# Mutating a nanobody against UPF0102 protein HMPREF3182_00320

The target is UPF0102 protein HMPREF3182_00320, from Negativicutes.

Target sequence: MNTKLLGAYGEEIATTYLQQKKKYHILCRNYQTRTGEIDIIAQDKDILVFIEVKTRRSCTCGLPMEAVSLQKQRQITKTAICYLQAHEQWEMSCRFDVIEIFPLLPLNQQIHHIQHAFIPCF

Starting nanobody, numbered sequentially along the chain: QLQLVESGGGLVQPGGSLRLSCEASGFTVSNKISGWYRQAPGKQRELVAFISAYDRPNYADSVKGRFTISRDNAKNTVYLQMNSLRPEDTAIYYCATIWIPSDPSVPDKMYWGKGTPVTVSS

Backbone model:
Amino acid sequence: MNTKLLGAYGEEIATTYLQQKKKYHILCRNYQTRTGEIDIIAQDKDILVFIEVKTRRSCTCGLPMEAVSLQKQRQITKTAICYLQAHEQWEMSCRFDVIEIFPLLPLNQQIHHIQHAFIPCF
Amino acid sequence: QLQLVESGGGLVQPGGSLRLSCEASGFTVSNKISGWYRQAPGKQRELVAFISAYDRPNYADSVKGRFTISRDNAKNTVYLQMNSLRPEDTAIYYCATIWIPSDPSVPDKMYWGKGTPVTVSS
């Protein structure tokens, strides 16, 4: 199974969806610090959106919170704070989203965007 | 009428080369995600390579260094150059393009070609 390629494919689909369909401005991809990594950082008007992309081969029922562990939520939260500090964006509203990508579905229902998937987790 | 048509498949000896073409009609491949999948008898369809909306190629580990994906916007065609072919590359190869329209009321679509068979044997 080529999990790495499928993950890269899912991230590209998510980025294209955000830019072309949702009209978000992509600020950064694969933002890394010592605390962790955020797949996509984008801006929806005046809101900073921190996005985790999950690529799945088939539809497996699960809530966004169950698909992103508490440990991962803490890592994303800490990494988002690093981003805010580095860019001095303390007064920006923030949101944490999950995008699930199903690249093998034949019905054109490949993108499941879960806005406000979790709140900051410290 | 919107379609993808693959060509360039056939029978080739191990170590040989083939160039697959995927010509789109009814829409442009520029600024879209296009990929090549393959399906061997008795196996699941697998992603082999894709080219991002910004012409960045990505490859499965099993084909990296041997296969090259490219796009010619003037000919509205996506290519897969396959070198150093092995018997395990035997499959039906499918081109796919993901269209994420800017109009949010228009659903996202994935278009598939009919496939072109590739057989690698002595």

All structures and binding outcomes described here come from computation, and none has been measured.

## Round 1: Pro104→Asp

Q: What happens when the nanobody's CDR3 loop takes the mutation Pro104→Asp?

A: Predicted binding is essentially unchanged. The proline only grazes the target's Lys21, and so does the aspartate. A negative side chain could in principle pair with that lysine, but no salt bridge appears from this position. The starting nanobody remains the current lead.

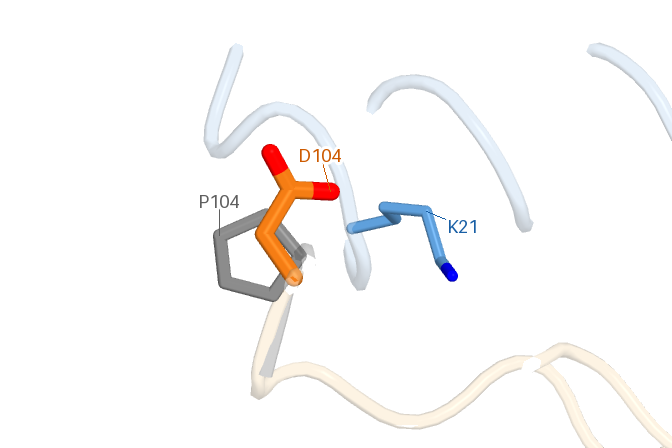
Pro104→Asp near the target's Lys21, with the old side chain in gray, the new one in orange and the target residue in blue. Throughout, dashed lines are the polar contacts of just the one model drawn; a bond that most other predictions lack is treated as absent in the text.

## Round 2: Asn58→Tyr

Q: How does Asn58→Tyr, in CDR2, affect the design?

A: The variant is predicted to bind far better. Asn58 hardly reaches the target's Leu5 and Ala8, whereas tyrosine lies against the target's Ala8 and Glu12 and hydrogen-bonds to the glutamate. Those residues sit about a helical turn apart, and the small alanine probably leaves room for a broad ring to settle over them. This variant becomes the current lead, and Tyr58 is carried forward.

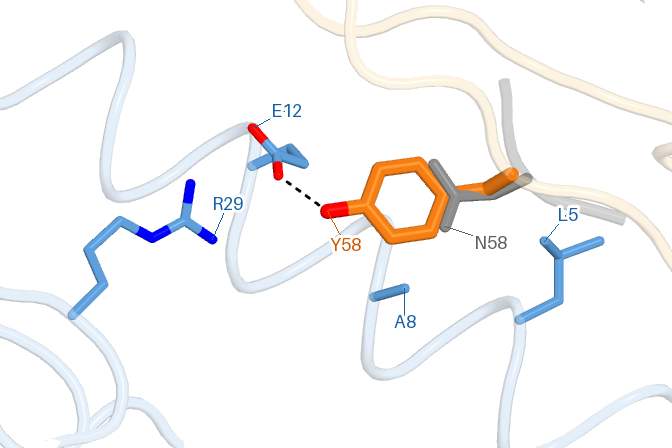
Asn58→Tyr with the target's Leu5, Ala8, Glu12 and Arg29.

## Round 3: Val106→Ile

Q: What does the slightly larger side chain of Val106→Ile do in CDR3?

A: The modelled interaction stays about as strong. Valine and isoleucine both make only glancing contact with the target's Lys21, so the added carbon seems to find no useful surface to cover. The current lead keeps Val106.

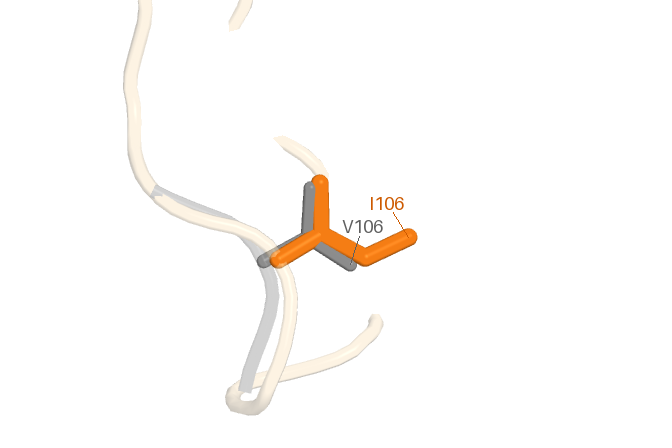
Val106→Ile, with no target residue near enough to be drawn.

## Round 4: Ser102→Met

Q: How does the nanobody fare with Ser102→Met, also in CDR3?

A: It is a poorer predicted binder. Serine sits at the fringe of the target's Gln20, Lys21 and Lys23, while methionine rests against Gln20. A long, nonpolar side chain may be a poor match for this polar, positively charged patch, although the contacts alone do not establish the cause. Ser102 stays.

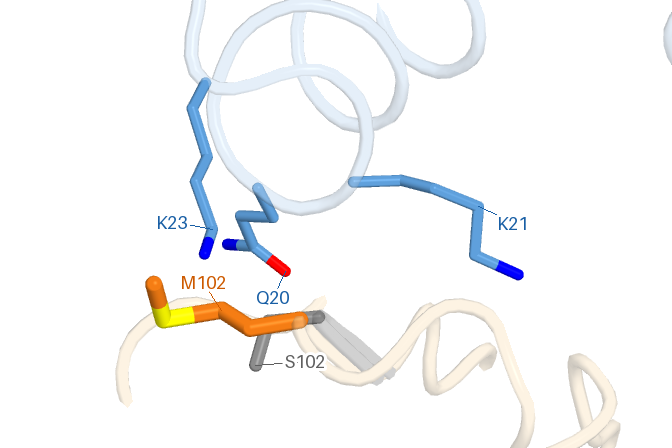
Ser102→Met beside the target's Gln20, Lys21 and Lys23.

## Round 5: Ser52→Lys

Q: What follows from adding a positive charge to CDR2 with Ser52→Lys?

A: Predicted binding is greatly reduced. The small serine fits against the target's Glu12. Lysine might seem a natural partner for that glutamate, but the variant cannot be placed reliably on the target, so its contacts are unknown. One plausible reading is that the site has too little room for a long side chain, even one of complementary charge. The mutation is dropped.

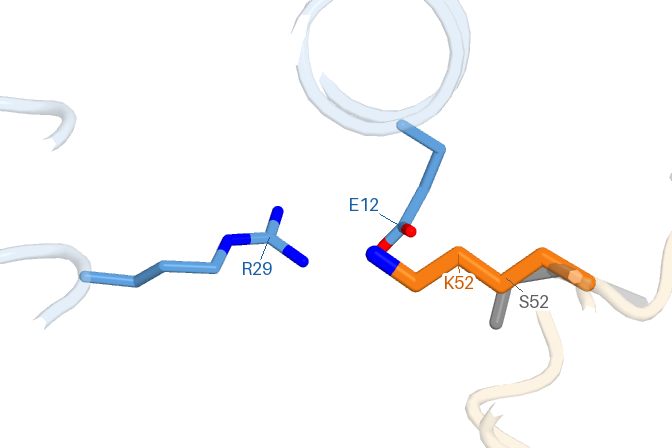
Ser52→Lys, with the variant overlaid on the earlier design's pose, near the target's Glu12 and Arg29.

## Round 6: Asp108→Trp

Q: What is the effect of Asp108→Trp in CDR3?

A: The modelled interaction gets weaker. Asp108 forms a salt bridge with the target's Lys21 and leans on its Leu107. With tryptophan, the nanobody adopts a different pose, in which the new residue meets the target's Cys94, Phe96 and Pro120 and hydrogen-bonds to the backbone of Cys94.

These contacts belong to another arrangement, so they do not add to the original interface. Exchanging the lysine's charged partner for a bulky ring probably makes the original site less attractive. The current lead retains Asp108.

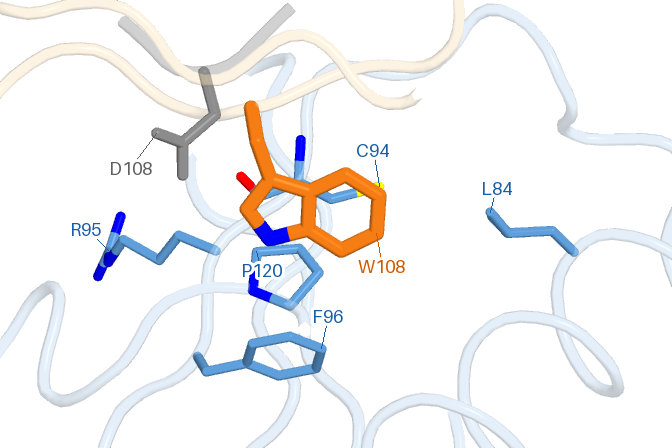
Asp108→Trp, with the old binder overlaid on the new pose, among the target's Leu84, Cys94, Arg95, Phe96 and Pro120.

## Round 7: Phe50→Trp and Ile100→Tyr

Q: What happens when Phe50→Trp in CDR2 is combined with Ile100→Tyr in CDR3?

A: The pair is computed to be highly unfavorable. In the current lead, Phe50 covers the target's Leu5, Ala8, Tyr9 and Glu12, and Ile100 nestles against the target's Thr16, Tyr17 and Lys21. The variant has no trustworthy pose to compare with this.

Both mutations enlarge side chains that are already well surrounded, so crowding is a reasonable guess, and the tyrosine also brings a hydroxyl that needs a partner or access to water. Either mutation or both could be responsible, and neither is kept.

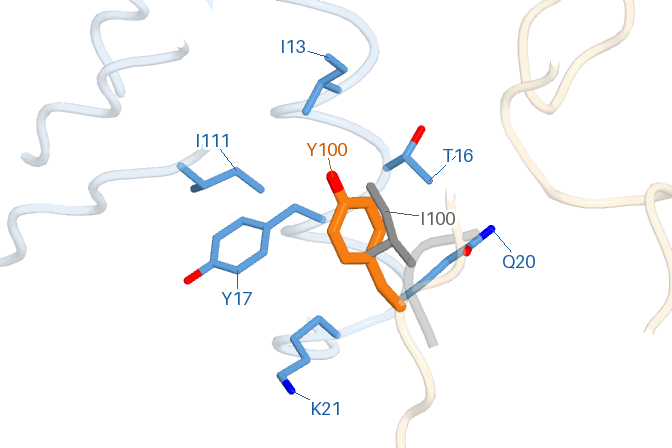
Ile100→Tyr with the target's Ile13, Thr16, Tyr17, Gln20, Lys21 and Ile111.

## Round 8: Ile33→Val and Met110→Val

Q: How does the design respond to Ile33→Val in CDR1 together with Met110→Val in CDR3?

A: It is predicted to bind about as well as before. Ile33 contacts the target's Glu12 and Ile13, and valine meets these along with the target's Tyr9. At nanobody position 110, a faint contact with the target's Leu107 gives way to packing against the target's Gln110.

Elsewhere, the nanobody's Gln44 gains a hydrogen bond to the target's Arg57, and the nanobody's Ile100 and Asp108 reach the target's Ile111. The contacts do not explain why these additions bring no net benefit. The current lead stands.

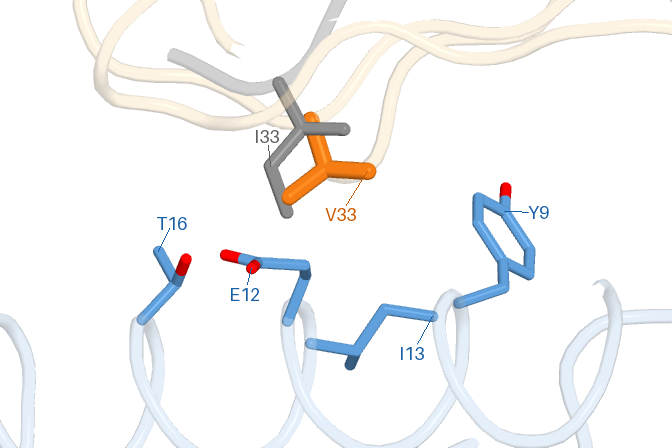
Ile33→Val beside the target's Tyr9, Glu12, Ile13 and Thr16.

## Round 9: Lys109→Ser

Q: What does removing a CDR3 charge with Lys109→Ser do?

A: The mutation is computed to be roughly neutral. Lysine and serine alike only brush the target's Leu107, which suggests that this side chain contributes little. The backbone of the nanobody's Pro101 gains a hydrogen bond to the target's Lys21, and the nanobody's Met110 settles against the target's Leu107, without a clear overall effect. Lys109 is retained.

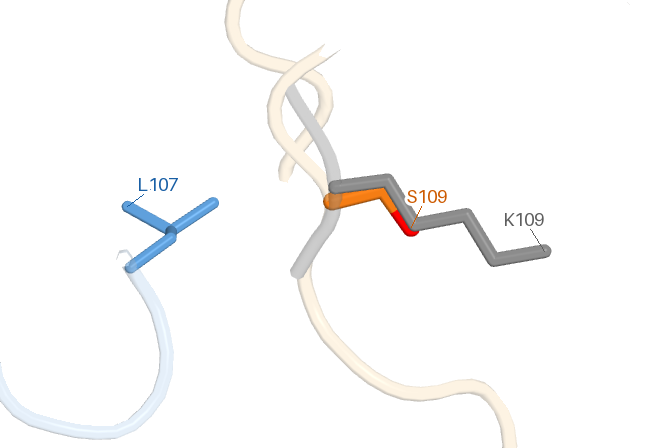
Lys109→Ser near the target's Leu107.

## Round 10: Tyr54→Ser and Ile100→Phe

Q: What comes of pairing Tyr54→Ser in CDR2 with Ile100→Phe in CDR3?

A: Predicted binding is improved. Tyr54 lies against the target's Gln19 and hydrogen-bonds to it, while serine makes no lasting contact with the target. Phe100 preserves the isoleucine's contacts with the target's Thr16, Tyr17 and Lys21 and extends to its Ile111. In addition, the nanobody's Asp108 now packs against the target's Lys21, and the nanobody's Met110 against the target's Leu107.

The phenyl ring plausibly fills a largely nonpolar space more fully, but neither mutation is tried alone, so the gain belongs to the pair. An aromatic ring evidently can fit at position 100, which points to Trp50, the hydroxyl of Tyr100 or their combination as the likely trouble in round 7. Ser54 and Phe100 join Tyr58 in the current lead.

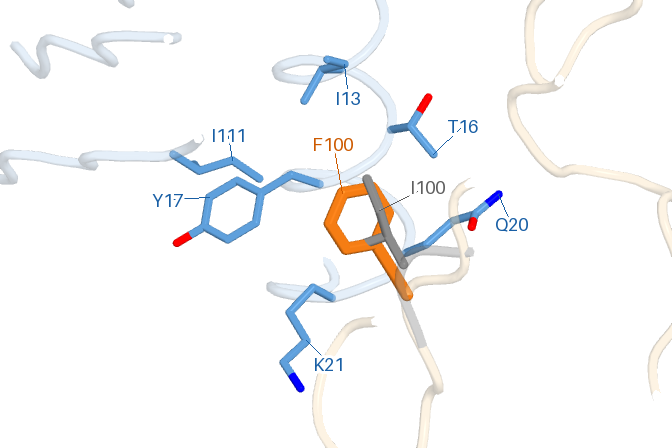
Ile100→Phe with the target's Ile13, Thr16, Tyr17, Gln20, Lys21 and Ile111.

## Round 11: Phe50→Asn and Ile98→Met

Q: How do Phe50→Asn in CDR2 and Ile98→Met in CDR3 fare together?

A: The variant is predicted to bind far worse. Phe50 spans the target's Leu5, Ala8, Tyr9 and Glu12, while Ile98 sits against the target's Tyr9, Ile13 and Leu107. After the mutations, no dependable pose emerges.

A small, polar asparagine is unlikely to replace the ring's broad packing, and flexible methionine may fit less neatly than branched isoleucine. Both variants that replace Phe50 fare badly, which suggests that it matters, though each also carries another mutation. The current lead keeps Phe50 and Ile98.

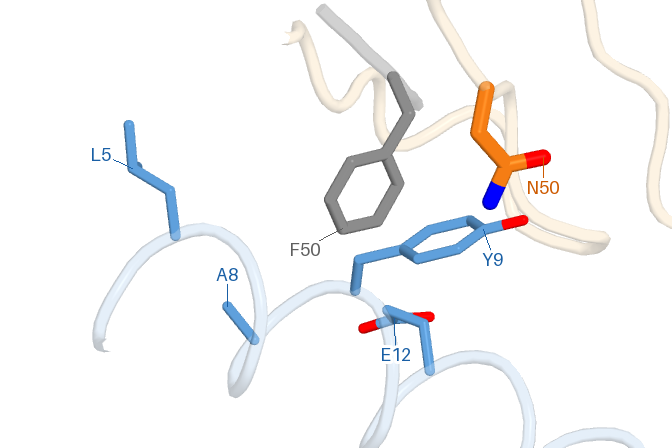
Phe50→Asn facing the target's Leu5, Ala8, Tyr9 and Glu12.

## Round 12: Ser102→Thr and Asp108→Leu

Q: What happens when CDR3 receives both Ser102→Thr and Asp108→Leu?

A: The modelled interaction gets much weaker. Threonine makes fuller contact with the target's Lys23 than serine does. Leucine still touches the target's Leu107 but loses the aspartate's salt bridge and packing with the target's Lys21, although that lysine gains a hydrogen bond to the backbone of the nanobody's Pro101.

Farther away, the target's Tyr9 loses its packing with the nanobody's Ile33 and its hydrogen bond with the nanobody's Tyr37. Removing the lysine's polar side-chain partner is a likely contributor, in keeping with round 6, but an effect of Thr102 cannot be excluded. Both mutations are discarded.

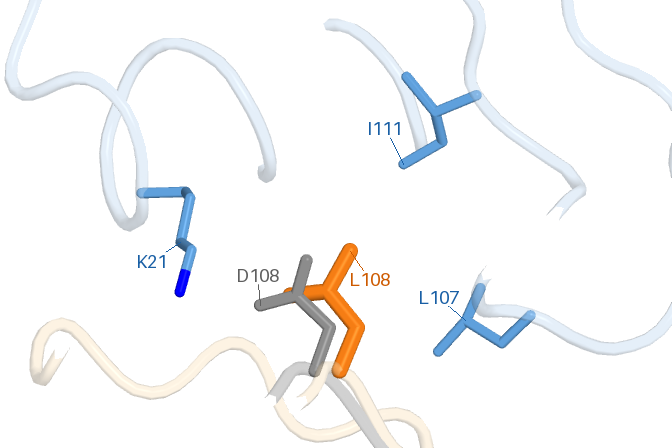
Asp108→Leu with the target's Lys21, Leu107 and Ile111.

## Round 13: Asp108→Asn

Q: What does Asp108→Asn do, keeping the side chain's size while removing its charge?

A: Predicted binding is about the same. Asparagine replaces the salt bridge to the target's Lys21 with a hydrogen bond and maintains packing against the target's Lys21 and Leu107. The backbones of the nanobody's Pro101 and Asp103 also gain hydrogen bonds to that lysine. A full negative charge therefore seems dispensable if a polar group can still engage the lysine. The current lead continues with Asp108.

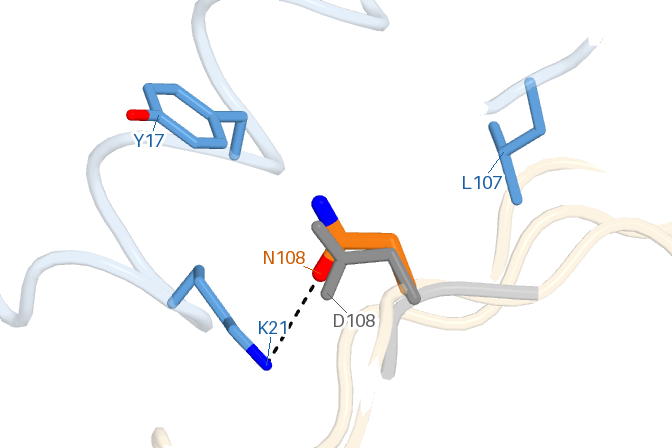
Asp108→Asn beside the target's Tyr17, Lys21 and Leu107.

## Round 14: Tyr58→Phe and Tyr59→Ala

Q: What is the effect of the neighboring CDR2 mutations Tyr58→Phe and Tyr59→Ala?

A: The result is a comparable predicted binder. Phe58 still lies against the target's Ala8 and Glu12 but lacks the hydroxyl that bonds to the glutamate. Position 59 only skims the target's Leu5 with either side chain. The nanobody's Arg56 gains a salt bridge with the target's Glu12, while also approaching the like charge of the target's Arg29.

This suggests that the ring supplies much of the benefit seen in round 2, though the new salt bridge may be compensating for the lost hydrogen bond. Neither mutation is adopted.

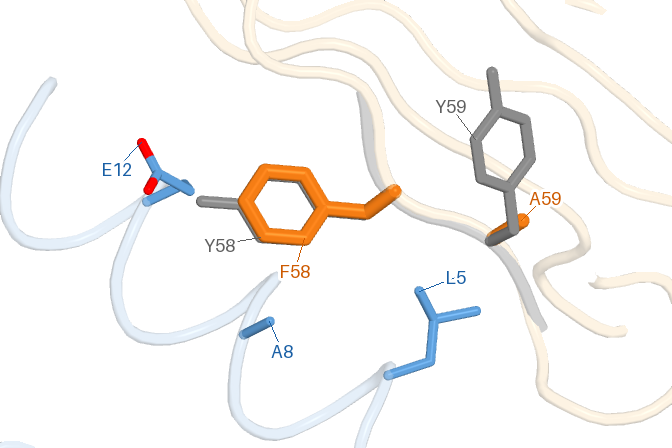
Tyr58→Phe and Tyr59→Ala with the target's Leu5, Ala8 and Glu12.

## Round 15: Asp108→Glu

Q: How does a longer acidic side chain, Asp108→Glu, behave in CDR3?

A: The modelled interaction holds roughly steady. Glutamate preserves the salt bridge with the target's Lys21 and the contact with its Leu107. It no longer packs against the lysine, and the nanobody's Ile33 loses contact with the target's Tyr9, at no evident cost. The position appears to tolerate extra length when the polar pairing survives. Asp108 stays.

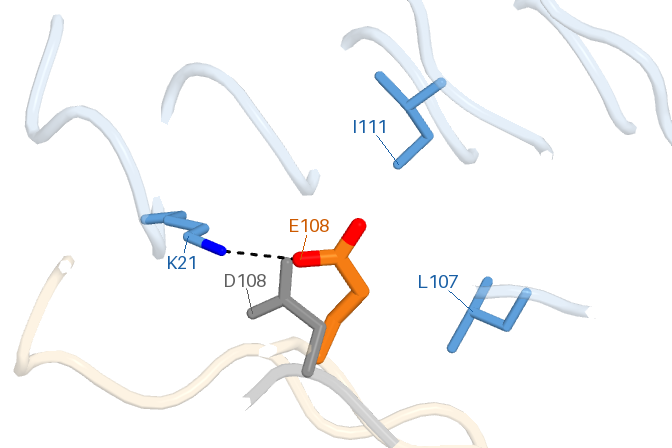
Asp108→Glu near the target's Lys21, Leu107 and Ile111.

## The resulting design

The best design overall is the one from round 10, carrying Tyr54→Ser, Asn58→Tyr and Ile100→Phe. It is predicted to bind far better than the starting nanobody, and its interface is modelled with confidence.

Final sequence: QLQLVESGGGLVQPGGSLRLSCEASGFTVSNKISGWYRQAPGKQRELVAFISASDRPYYADSVKGRFTISRDNAKNTVYLQMNSLRPEDTAIYYCATIWFPSDPSVPDKMYWGKGTPVTVSS

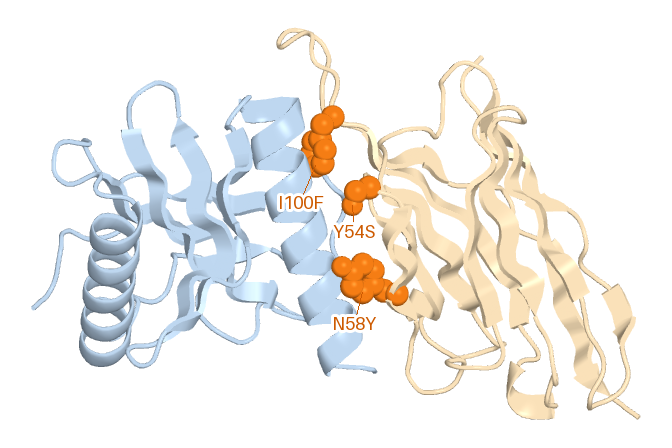
The whole final complex, with the target in pale blue, the nanobody in pale orange and the side chains that differ from the start as orange spheres.

## What this target wants from a binder

The predictions favor well-fitted aromatic and aliphatic side chains along the target's helical face from Leu5 to Lys21. The clearest case is nanobody position 58, where tyrosine covers the target's Ala8 and Glu12 and phenylalanine appears to serve too. The nanobody's Ile33, Leu47, Phe50 and Ile98 surround the target's Tyr9, and its Tyr37 adds a hydrogen bond there. The nanobody's Phe100, favored together with Ser54, extends the packing across the target's Thr16, Tyr17, Lys21 and Ile111.

At nanobody position 108, the predictions favor a polar partner for the target's Lys21, with aspartate, glutamate and asparagine faring alike. They favor keeping small serines at nanobody positions 52 and 102. Hydrogen bonds from the nanobody's Asp61 to the target's Asn2, and from the backbone of the nanobody's Asn31 to the target's Gln20, complete the modelled interface, though no round tests them.

The predictions argue against lysine at nanobody position 52, methionine at 102 and tryptophan at 108. With less certainty, because the mutations come in pairs, they also argue against leucine at 108 and against replacing Phe50. The substitutions tried at the nanobody's peripheral positions 59, 104, 106 and 109 make little difference to predicted binding.